Mutations at a nanobody interface with a PqqD family protein

A helical phenylalanine marked the binding site on the target, a PqqD family protein from Thermodesulfobacteriota. It shared this surface with several leucines and a group of arginines. The binder was a 125-residue nanobody (VHH).

Target sequence: MRLFKKKEAKQTLPTRTEALRCIPQKAEAANWRMTGDGDILIEYPLAIRPFFLQLASRFYPKERLPEPTRKLQLDRLGSMVWQMVDGEKNVGTIVTEFSVASGLTLQEAELSVTAFFRQLGRRGLIFMR

Starting binder sequence: QVQLQESGGGLVQAGGSLRLSCTTSGFTSFNGVLSWFRQAPGEEREFVGAIRLSDGSTDYADSVKGRFTISRDNAKNTFYLQMNSLKTEDTAVYYCAARYRVFSSTDDPEWYEYWGQGTQVTVSS

Predicted complex (target, then binder):
């Protein structure tokens, strides 16, 4: 029997419970490594809208266009959370593990982890399943 | 639910002092960062300074280091920007901002989730 569509009006924002069940994945385009301080450095391509690329190519030869990348240096707490992203653990599990590892309360850990993932998602560095 | 509101802006002569206040509500994380940014007309928003709630450590832009001081009053959920030895180039709209501390950089405005409305500081010569 086909499942009745639940009024796609519920697609815009997940509830807290639904967000905690999402499973983050690191984007393949995000190159990352551990620095000498033991923290994670992410390097990723900066997506330029096609209009700006088209405009720039009219004034510059293609071989002279800069290849835009950006670096993001995570601090120790961000590095811990980044390393917990394995494509298998959901957000709620990561929050619990981060709370234990960092000594933050569950509430503080949840606020920090969800804010971090939101910012990484805006930059295309992680995706949610 | 998180709200930030600046106050204390105004007109001041070069060499003078001014103290800005930012009242925070709904932002209770001990792992947070509170910051001041400023923006002059036609310019990008510029980092001024930050305070980390976990340990009270501060960071300042080179252009204000030694002249500006950030402090906080936990009992009032308020943090301050004390501006001394003001220069005409300090003229700007000043914004307070807040974020959670899972990032290394305090000076990138794109990482701040919560912002006040801004308060004007004008330094006359």
């Amino acid at each position: 029997m086909r499942l009745f569509k639940k009024k796609e009006a519920k697609q815009t924002l997940p509830t807290r419970t639904e967000a905690l069940r999402c499973i983050p994945q690191k984007a393949e385009a995000a190159n990352w490594r551990m620095t000498g301080d033991g923290d994670i450095l992410i390097e990723y391509p900066l997506a330029i809208r096609p209009f700006f690329l088209q405009l720039a190519s009219r004034f510059y030869p293609k071989e002279r266009l800069p290849e835009p990348t950006r670096k993001l240096q995570l601090d120790r707490l961000g590095s811990m959370v980044w390393q917990m992203v394995d494509g298998e653990k959901n957000v709620g599990t990561i929050v619990t593990e981060f709370s234990v590892a960092s000594g933050l309360t569950l509430q503080e850990a949840e606020l920090s982890v969800t804010a971090f993932f939101r910012q990484l998602g805006r930059r295309g560095l992680i995706f949610m399943r | 639910q998180v709200q930030l509101q600046e106050s204390g802006g105004g007109l001041v002569q070069a060499g003078g002092s001014l103290r800005l206040s930012c009242t925070t509500s709904g932002f209770t994380s001990f792992n947070g960062v509170l910051s001041w940014f400023r923006q002059a007309p036609g310019e990008e928003r510029e980092f001024v300074g930050a305070i980390r709630l976990s340990d009270g450590s501060t960071d300042y832009a080179d252009s204000v280091k030694g002249r500006f001081t950030i402090s906080r009053d936990n009992a009032k959920n308020t943090f301050y920007l004390q501006m001394n030895s003001l220069k005409t180039e300090d003229t700007a709209v000043y914004y307070c901002a807040a974020r959670y501390r899972v990032f290394s950089s305090t000076d990138d405005p794109e990482w701040y989730e919560y912002w006040g409305q801004g308060t004007q500081v004008t330094v006359s010569s």

Residues were numbered sequentially along each chain, without an antibody numbering scheme. The binder's CDR3 loop covered that phenylalanine, target Phe116, and its surroundings, while CDR1 reached target Leu104, Glu108 and Ser112. All structures and binding changes were predicted by computation, and none was confirmed by measurement. The starting design served as the first lead.

(1) Binder Ser104, a CDR3 residue resting against target Gln73, was mutated to Met. The target was predicted to find this mutant a looser partner, and the starting design was kept. No reliable bound arrangement emerged, although the longer side chain may have been hard to accommodate beside the target strand.

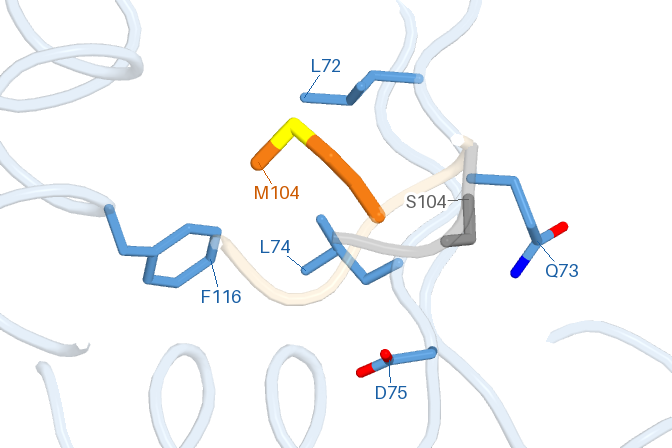
Binder Ser104 to Met near target Gln73 and Asp75, with the old side chain in gray, the new one in orange and target residues in blue. Here and below, any dashes link polar atoms that lie close in one sampled model; some don't hold up in repeat predictions, and the text doesn't count them.

(2) Binder Arg101 in CDR3, which only grazed target Asp75 and Leu77, was mutated to Leu. The complex showed essentially unchanged predicted binding, so Arg101 stayed. The leucine lay against target Leu77 and Ser112, and this added packing may have offset the loss of a weak attraction to Asp75.

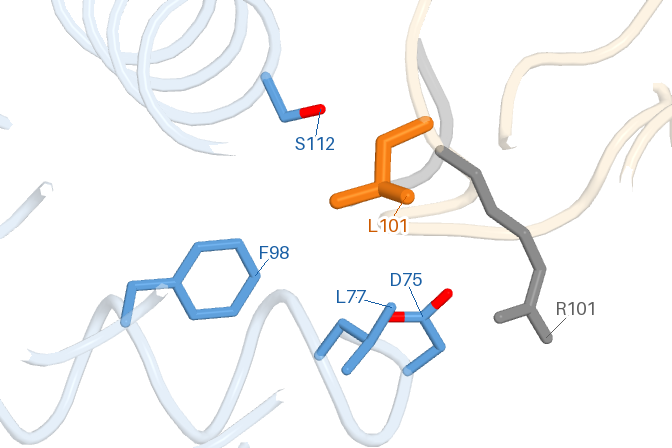
Binder Arg101 to Leu, with target Asp75, Leu77, Phe98 and Ser112.

(3) Binder Glu113 in CDR3, which formed a salt bridge with target Arg118, was mutated to His. The modelled complex was less stable, and the mutation was dropped. The mutant could not be placed with confidence, but removing a negative charge beside an arginine-rich helix was a plausible cause.

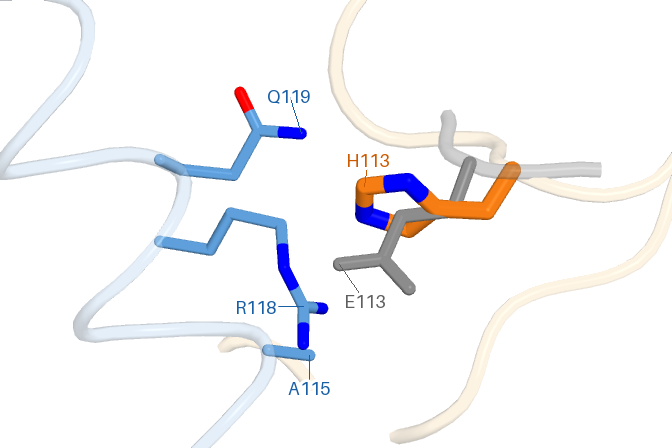
Binder Glu113 to His, with target Ala115, Arg118 and Gln119.

(4) Two binder CDR3 mutations were combined, Asp108 to Trp and Glu113 to Tyr. Asp108 had lightly touched target Arg70 and Arg123, and Glu113 had paired with target Arg118. According to the model, the pair decreased binding, and the current lead stood. The bound geometry was uncertain. Exchanging acids for bulky aromatics probably suited this basic surface poorly, though neither mutation was tested alone.

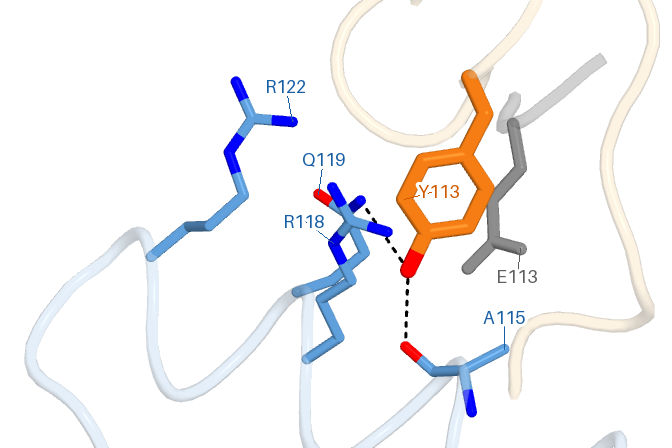
Binder Glu113 to Tyr, with target Ala115, Arg118, Gln119 and Arg122.

(5) Binder Trp111 in CDR3, which lay against target Leu72, Gln119, Leu120 and Arg123, was mutated to Gln. The target was predicted to find this a far tighter partner, and it became the current lead. Gln111 itself made only glancing contact. Elsewhere, binder Arg101 gained a salt bridge to target Asp75, and binder Val102 gained a backbone hydrogen bond to Asp75 and contact with target Gly78. Binder Phe30 lost its packing with target Glu108, and binder Glu110 its salt bridge to Arg123. The large indole may have kept the rest of CDR3 from settling.

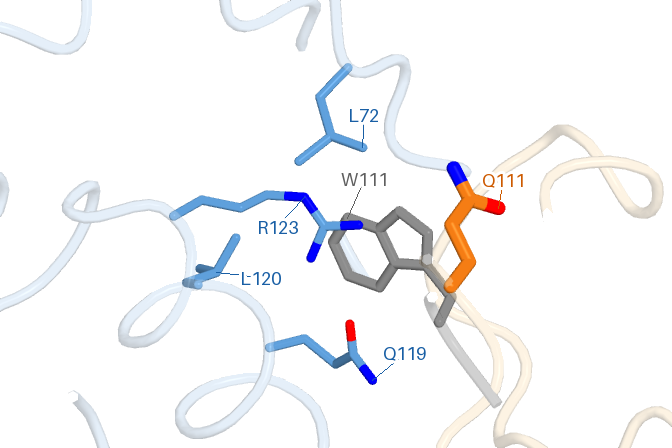
Binder Trp111 to Gln, with target Leu72, Gln119, Leu120 and Arg123.

(6) Binder Ser104, which now both touched target Gln73 and shared a backbone hydrogen bond with it, was mutated to Tyr. The complex showed severely impaired predicted binding, and serine was retained. No dependable structure was obtained. Such close pairing of the backbones probably left little room for an aromatic ring.

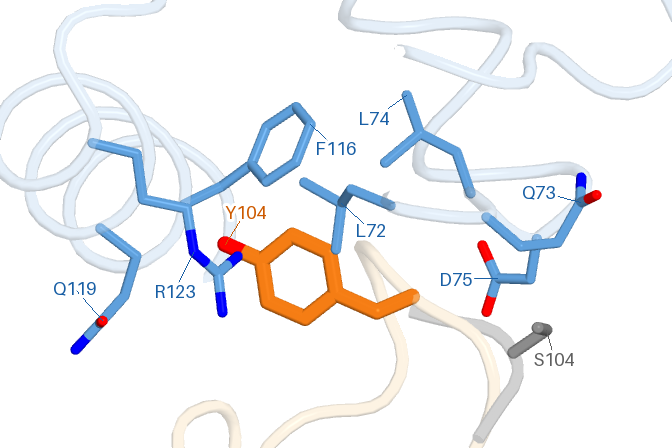
Binder Ser104 to Tyr, with target Leu72, Gln73, Leu74 and Phe116.

(7) The same binder Ser104, paired with target Gln73, was mutated to Gly. The complex was computed to be far less stable, leaving the current lead in place. The mutant's placement was unresolved. Since glycine could not have crowded the site, added flexibility or lost side-chain contact may have undermined the backbone pairing.

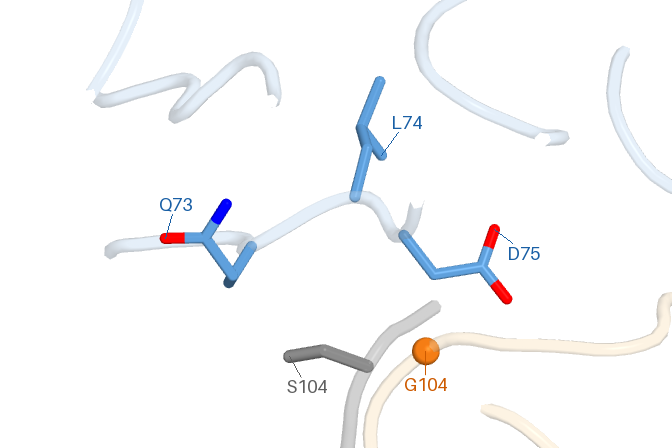
Binder Ser104 to Gly, laid onto the earlier design's pose, with target Gln73, Leu74 and Asp75.

(8) Binder Phe30 to Ile in CDR1 was combined with Tyr100 to Trp in CDR3. Phe30 had touched target Leu104 and made a backbone hydrogen bond to target Glu108, while Tyr100 had covered target Leu111, Ser112 and Ala115. In the model, the mutations decreased binding, and neither was kept. Ile30 only brushed Glu108, and Trp100 missed Ala115. Binder Asn31 gained contact with target Leu77 as binder Arg101 lost it, and binder Glu113 lost a salt bridge to target Arg122. A poorer fit at either position could have been responsible.

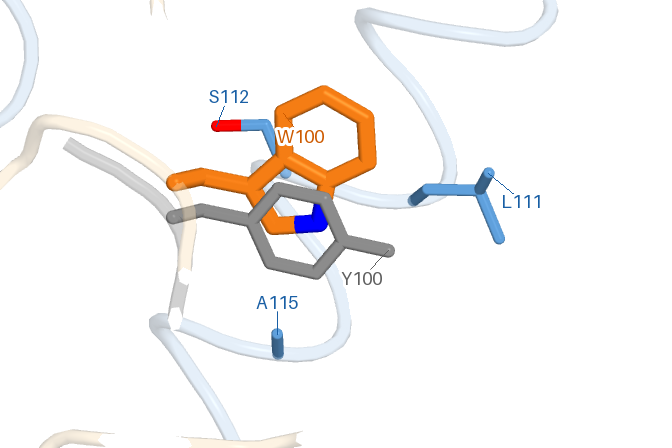
Binder Tyr100 to Trp, with target Leu111, Ser112 and Ala115.

(9) Binder Asn31 in CDR1, which touched target Leu104 and hydrogen-bonded to target Ser112, was mutated to Asp. The mutant was predicted to be a far looser partner and was set aside. It had no well-defined bound position. Because the two side chains have similar shapes, the likely cost was placing a charge beside a nonpolar patch.

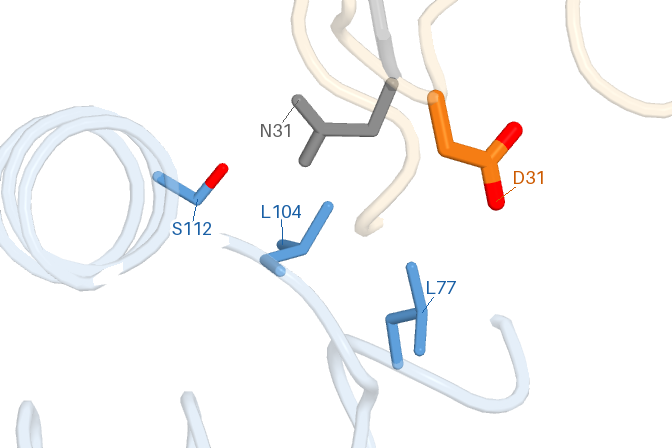
Binder Asn31 to Asp, with target Leu77, Leu104 and Ser112.

(10) Binder Val102 in CDR3 was mutated to Phe. The valine had contacted target Gly78 and Phe116 and bonded to the backbone of target Asp75. The complex showed improved predicted binding, and this mutant became the current lead. Phe102 kept those contacts, added hydrogen bonding to Asp75, and reached target Leu77, Phe98 and Ser112. The ring appeared to fill a hydrophobic pocket more completely, outweighing the loss of the hydrogen bond from binder Asn31 to Ser112.

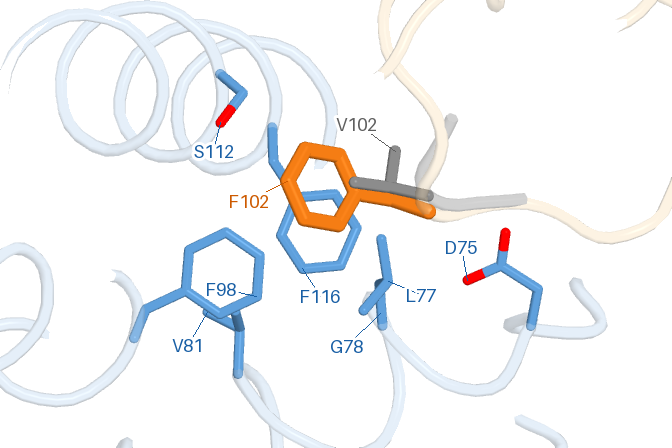
Binder Val102 to Phe, with target Asp75, Leu77, Gly78, Phe98 and Phe116.

(11) Binder Tyr100 to Ser was paired with Phe102 to Pro. Tyr100 had rested on target Leu111, Ser112 and Ala115, and Phe102 had occupied the pocket beside target Phe116. The modelled complex was far less stable, so both aromatics stayed. No trustworthy geometry resulted. Both mutations removed packing surface, and proline cannot donate a backbone hydrogen bond, so either could have contributed.

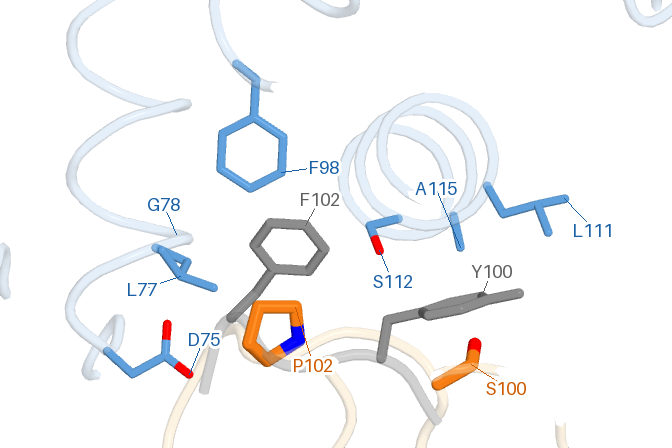
Binder Tyr100 to Ser and Phe102 to Pro, with target Asp75, Phe98, Leu111 and Ala115.

(12) Binder Asn31 to Gly was combined with Tyr100 to Asp. Asn31 had by now only skimmed target Leu77, Leu104 and Ser112, whereas Tyr100 still covered target Leu111, Ser112 and Ala115. According to the model, the pair greatly decreased binding, and it was discarded. Gly31 made no lasting contact, and Asp100 touched only Ser112. Despite some new contacts elsewhere, the salt bridge from binder Arg101 to target Asp75 was among several lost. Replacing a ring with a charge on a largely nonpolar helix face may have contributed.

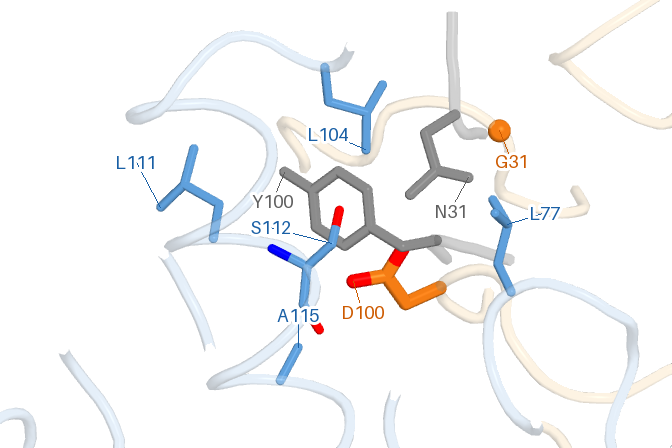
Binder Asn31 to Gly and Tyr100 to Asp, with target Leu104, Leu111, Ser112 and Ala115.

(13) Binder Gln111 to Leu was introduced with Glu113 to Asp. Gln111 had made a backbone hydrogen bond to target Gln119. Glu113 had touched target Ala115, hydrogen-bonded to Gln119 and formed salt bridges with target Arg118 and Arg122. The target was expected to find this mutant a tighter partner, and both mutations entered the current lead. The bonds to Gln119 persisted, Leu111 met target Leu72, and binder Glu110 gained a backbone hydrogen bond to target Arg123. Asp113 lacked the salt bridges and the Ala115 contact. The new contacts may have outweighed these losses, but neither mutation could be credited separately.

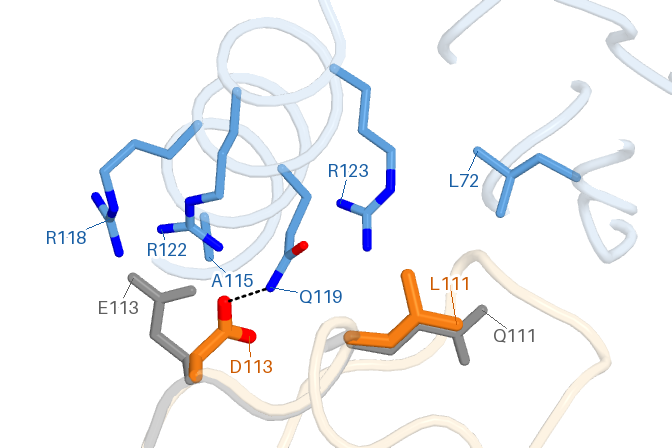
Binder Gln111 to Leu and Glu113 to Asp, with target Leu72, Arg118, Gln119 and Arg122.

(14) Binder Asn31 to Ile was combined with Glu110 to Gln in CDR3. Asn31 had touched target Leu104, while Glu110 had formed a salt bridge with target Arg70 and backbone hydrogen bonds to target Gln119 and Arg123. The complex showed impaired predicted binding, and the current lead was retained. Ile31 found no stable contact, and Gln110 kept only the bond to Gln119. Binder Phe30 packed more widely, but binder Arg101 and Asp108 lost their salt bridges to target Asp75 and Arg70, respectively. Reduced charge pairing was one possible explanation.

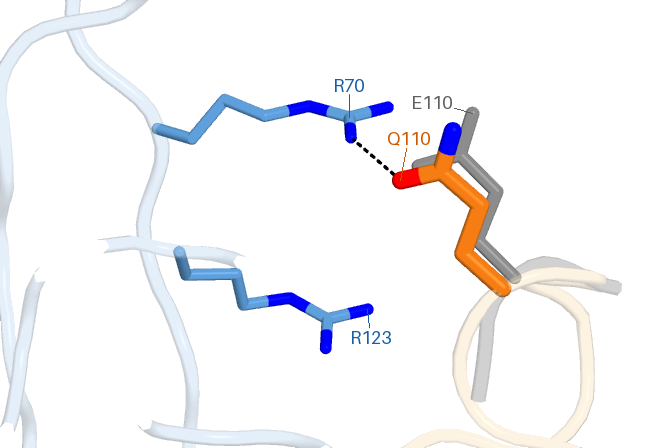
Binder Glu110 to Gln, with target Arg70 and Arg123.

(15) Binder Phe102 to Ile was paired with Ser104 to Phe. Phe102 had filled the pocket lined by target Leu77, Phe98 and Phe116, and Ser104 had paired with target Gln73. The computed complex was far less stable, and the mutant was rejected. The binder shifted, with Ile102 moving onto target Ala115, Phe116 and Gln119, and binder Phe103 taking over the backbone bond to target Asp75. Phe104 lay among target Leu72, Leu74 and Leu120, without the Gln73 bond. The new hydrophobic contacts apparently did not compensate for the displaced loop.

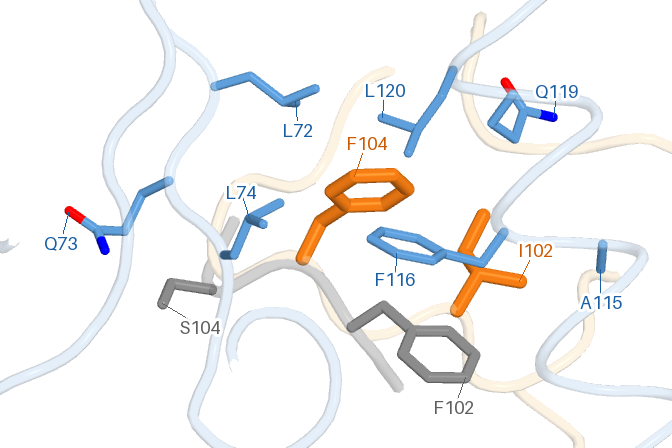
Binder Phe102 to Ile and Ser104 to Phe, with target Leu72, Gln73, Phe116 and Gln119.

(16) Binder Glu110 to Tyr was combined with Asp113 to Ser. Glu110 had engaged target Arg70, Gln119 and Arg123, and Asp113 had hydrogen-bonded to Gln119. The model indicated decreased binding, so both acids were kept. Tyr110 retained only the backbone bond to Arg123, and Ser113 scarcely reached the target. Binder Asp108 also lost its salt bridge to Arg70, and binder Asn31 its contact with target Leu104. Together, the mutations probably weakened attraction to the basic surface.

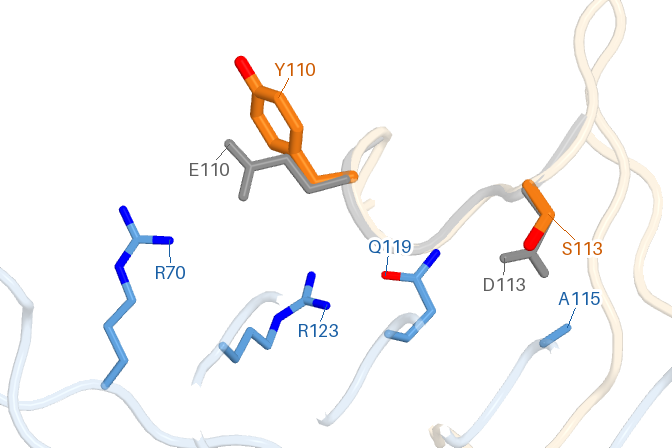
Binder Glu110 to Tyr and Asp113 to Ser, with target Arg70, Ala115, Gln119 and Arg123.

(17) Binder Leu111, which touched target Leu72 and made a backbone hydrogen bond to target Gln119, was mutated to His. The target was predicted to find this a looser partner, and leucine stayed. His111 preserved the hydrogen bond but lost the Leu72 contact, suggesting that a polar ring suited this spot less well than an aliphatic side chain.

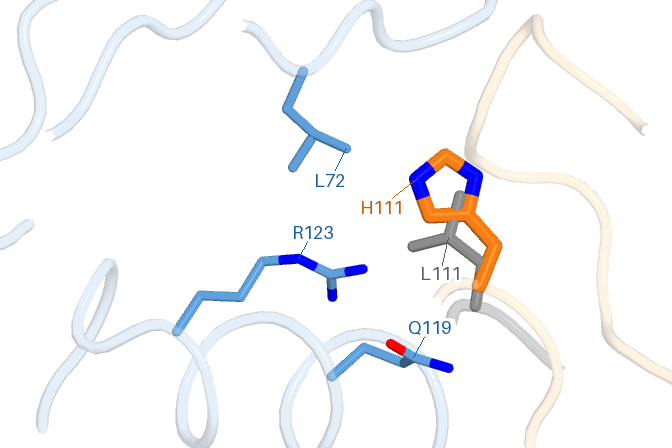
Binder Leu111 to His, with target Leu72, Gln119 and Arg123.

The best design overall was mutant 13, which differed from the start by Val102 to Phe, Trp111 to Leu and Glu113 to Asp. Its predicted binding was far better than that of the starting design, and its interface was modelled with confidence.

Final binder sequence: QVQLQESGGGLVQAGGSLRLSCTTSGFTSFNGVLSWFRQAPGEEREFVGAIRLSDGSTDYADSVKGRFTISRDNAKNTFYLQMNSLKTEDTAVYYCAARYRFFSSTDDPELYDYWGQGTQVTVSS

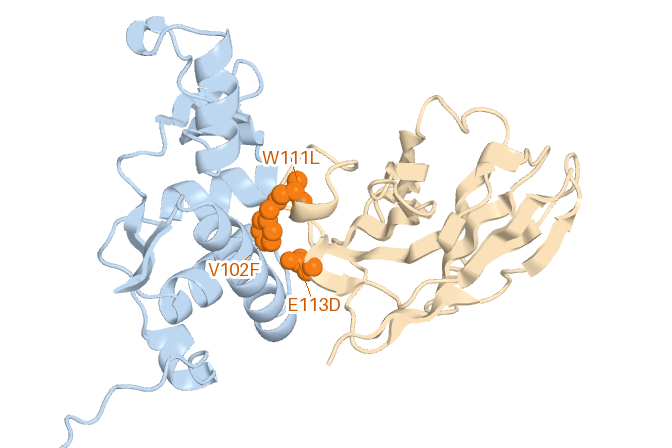
The whole final complex, with the target in pale blue, the binder in pale orange and side chains that differ from the start as orange spheres.

The predictions favored an interface carried by CDR3, with an aromatic center. Binder Phe102 filled the pocket formed by target Leu77, Gly78, Phe98 and Phe116, and binder Tyr100 covered target Leu111, Ser112 and Ala115. Binder Phe103, which was never varied, lay against target Leu72, Leu74, Phe116 and Gln119. Backbone hydrogen bonds from binder positions 102 and 104 to target Asp75 and Gln73 appeared to align the loop, with serine preferred at 104 over both glycine and larger residues.

Around this center, the favored binder had a medium-sized aliphatic residue at 111 against target Leu72 and a neutral asparagine at 31. It kept acids at 108 and 110 facing target Arg70, and another at 113, where aspartate served without a salt bridge. Binder position 101 accepted Arg or Leu in the starting design. The predictions argued against Trp or His at 111, Asp at 31, and combinations that stripped the rings from 100 and 102 or removed acids facing the target's arginines.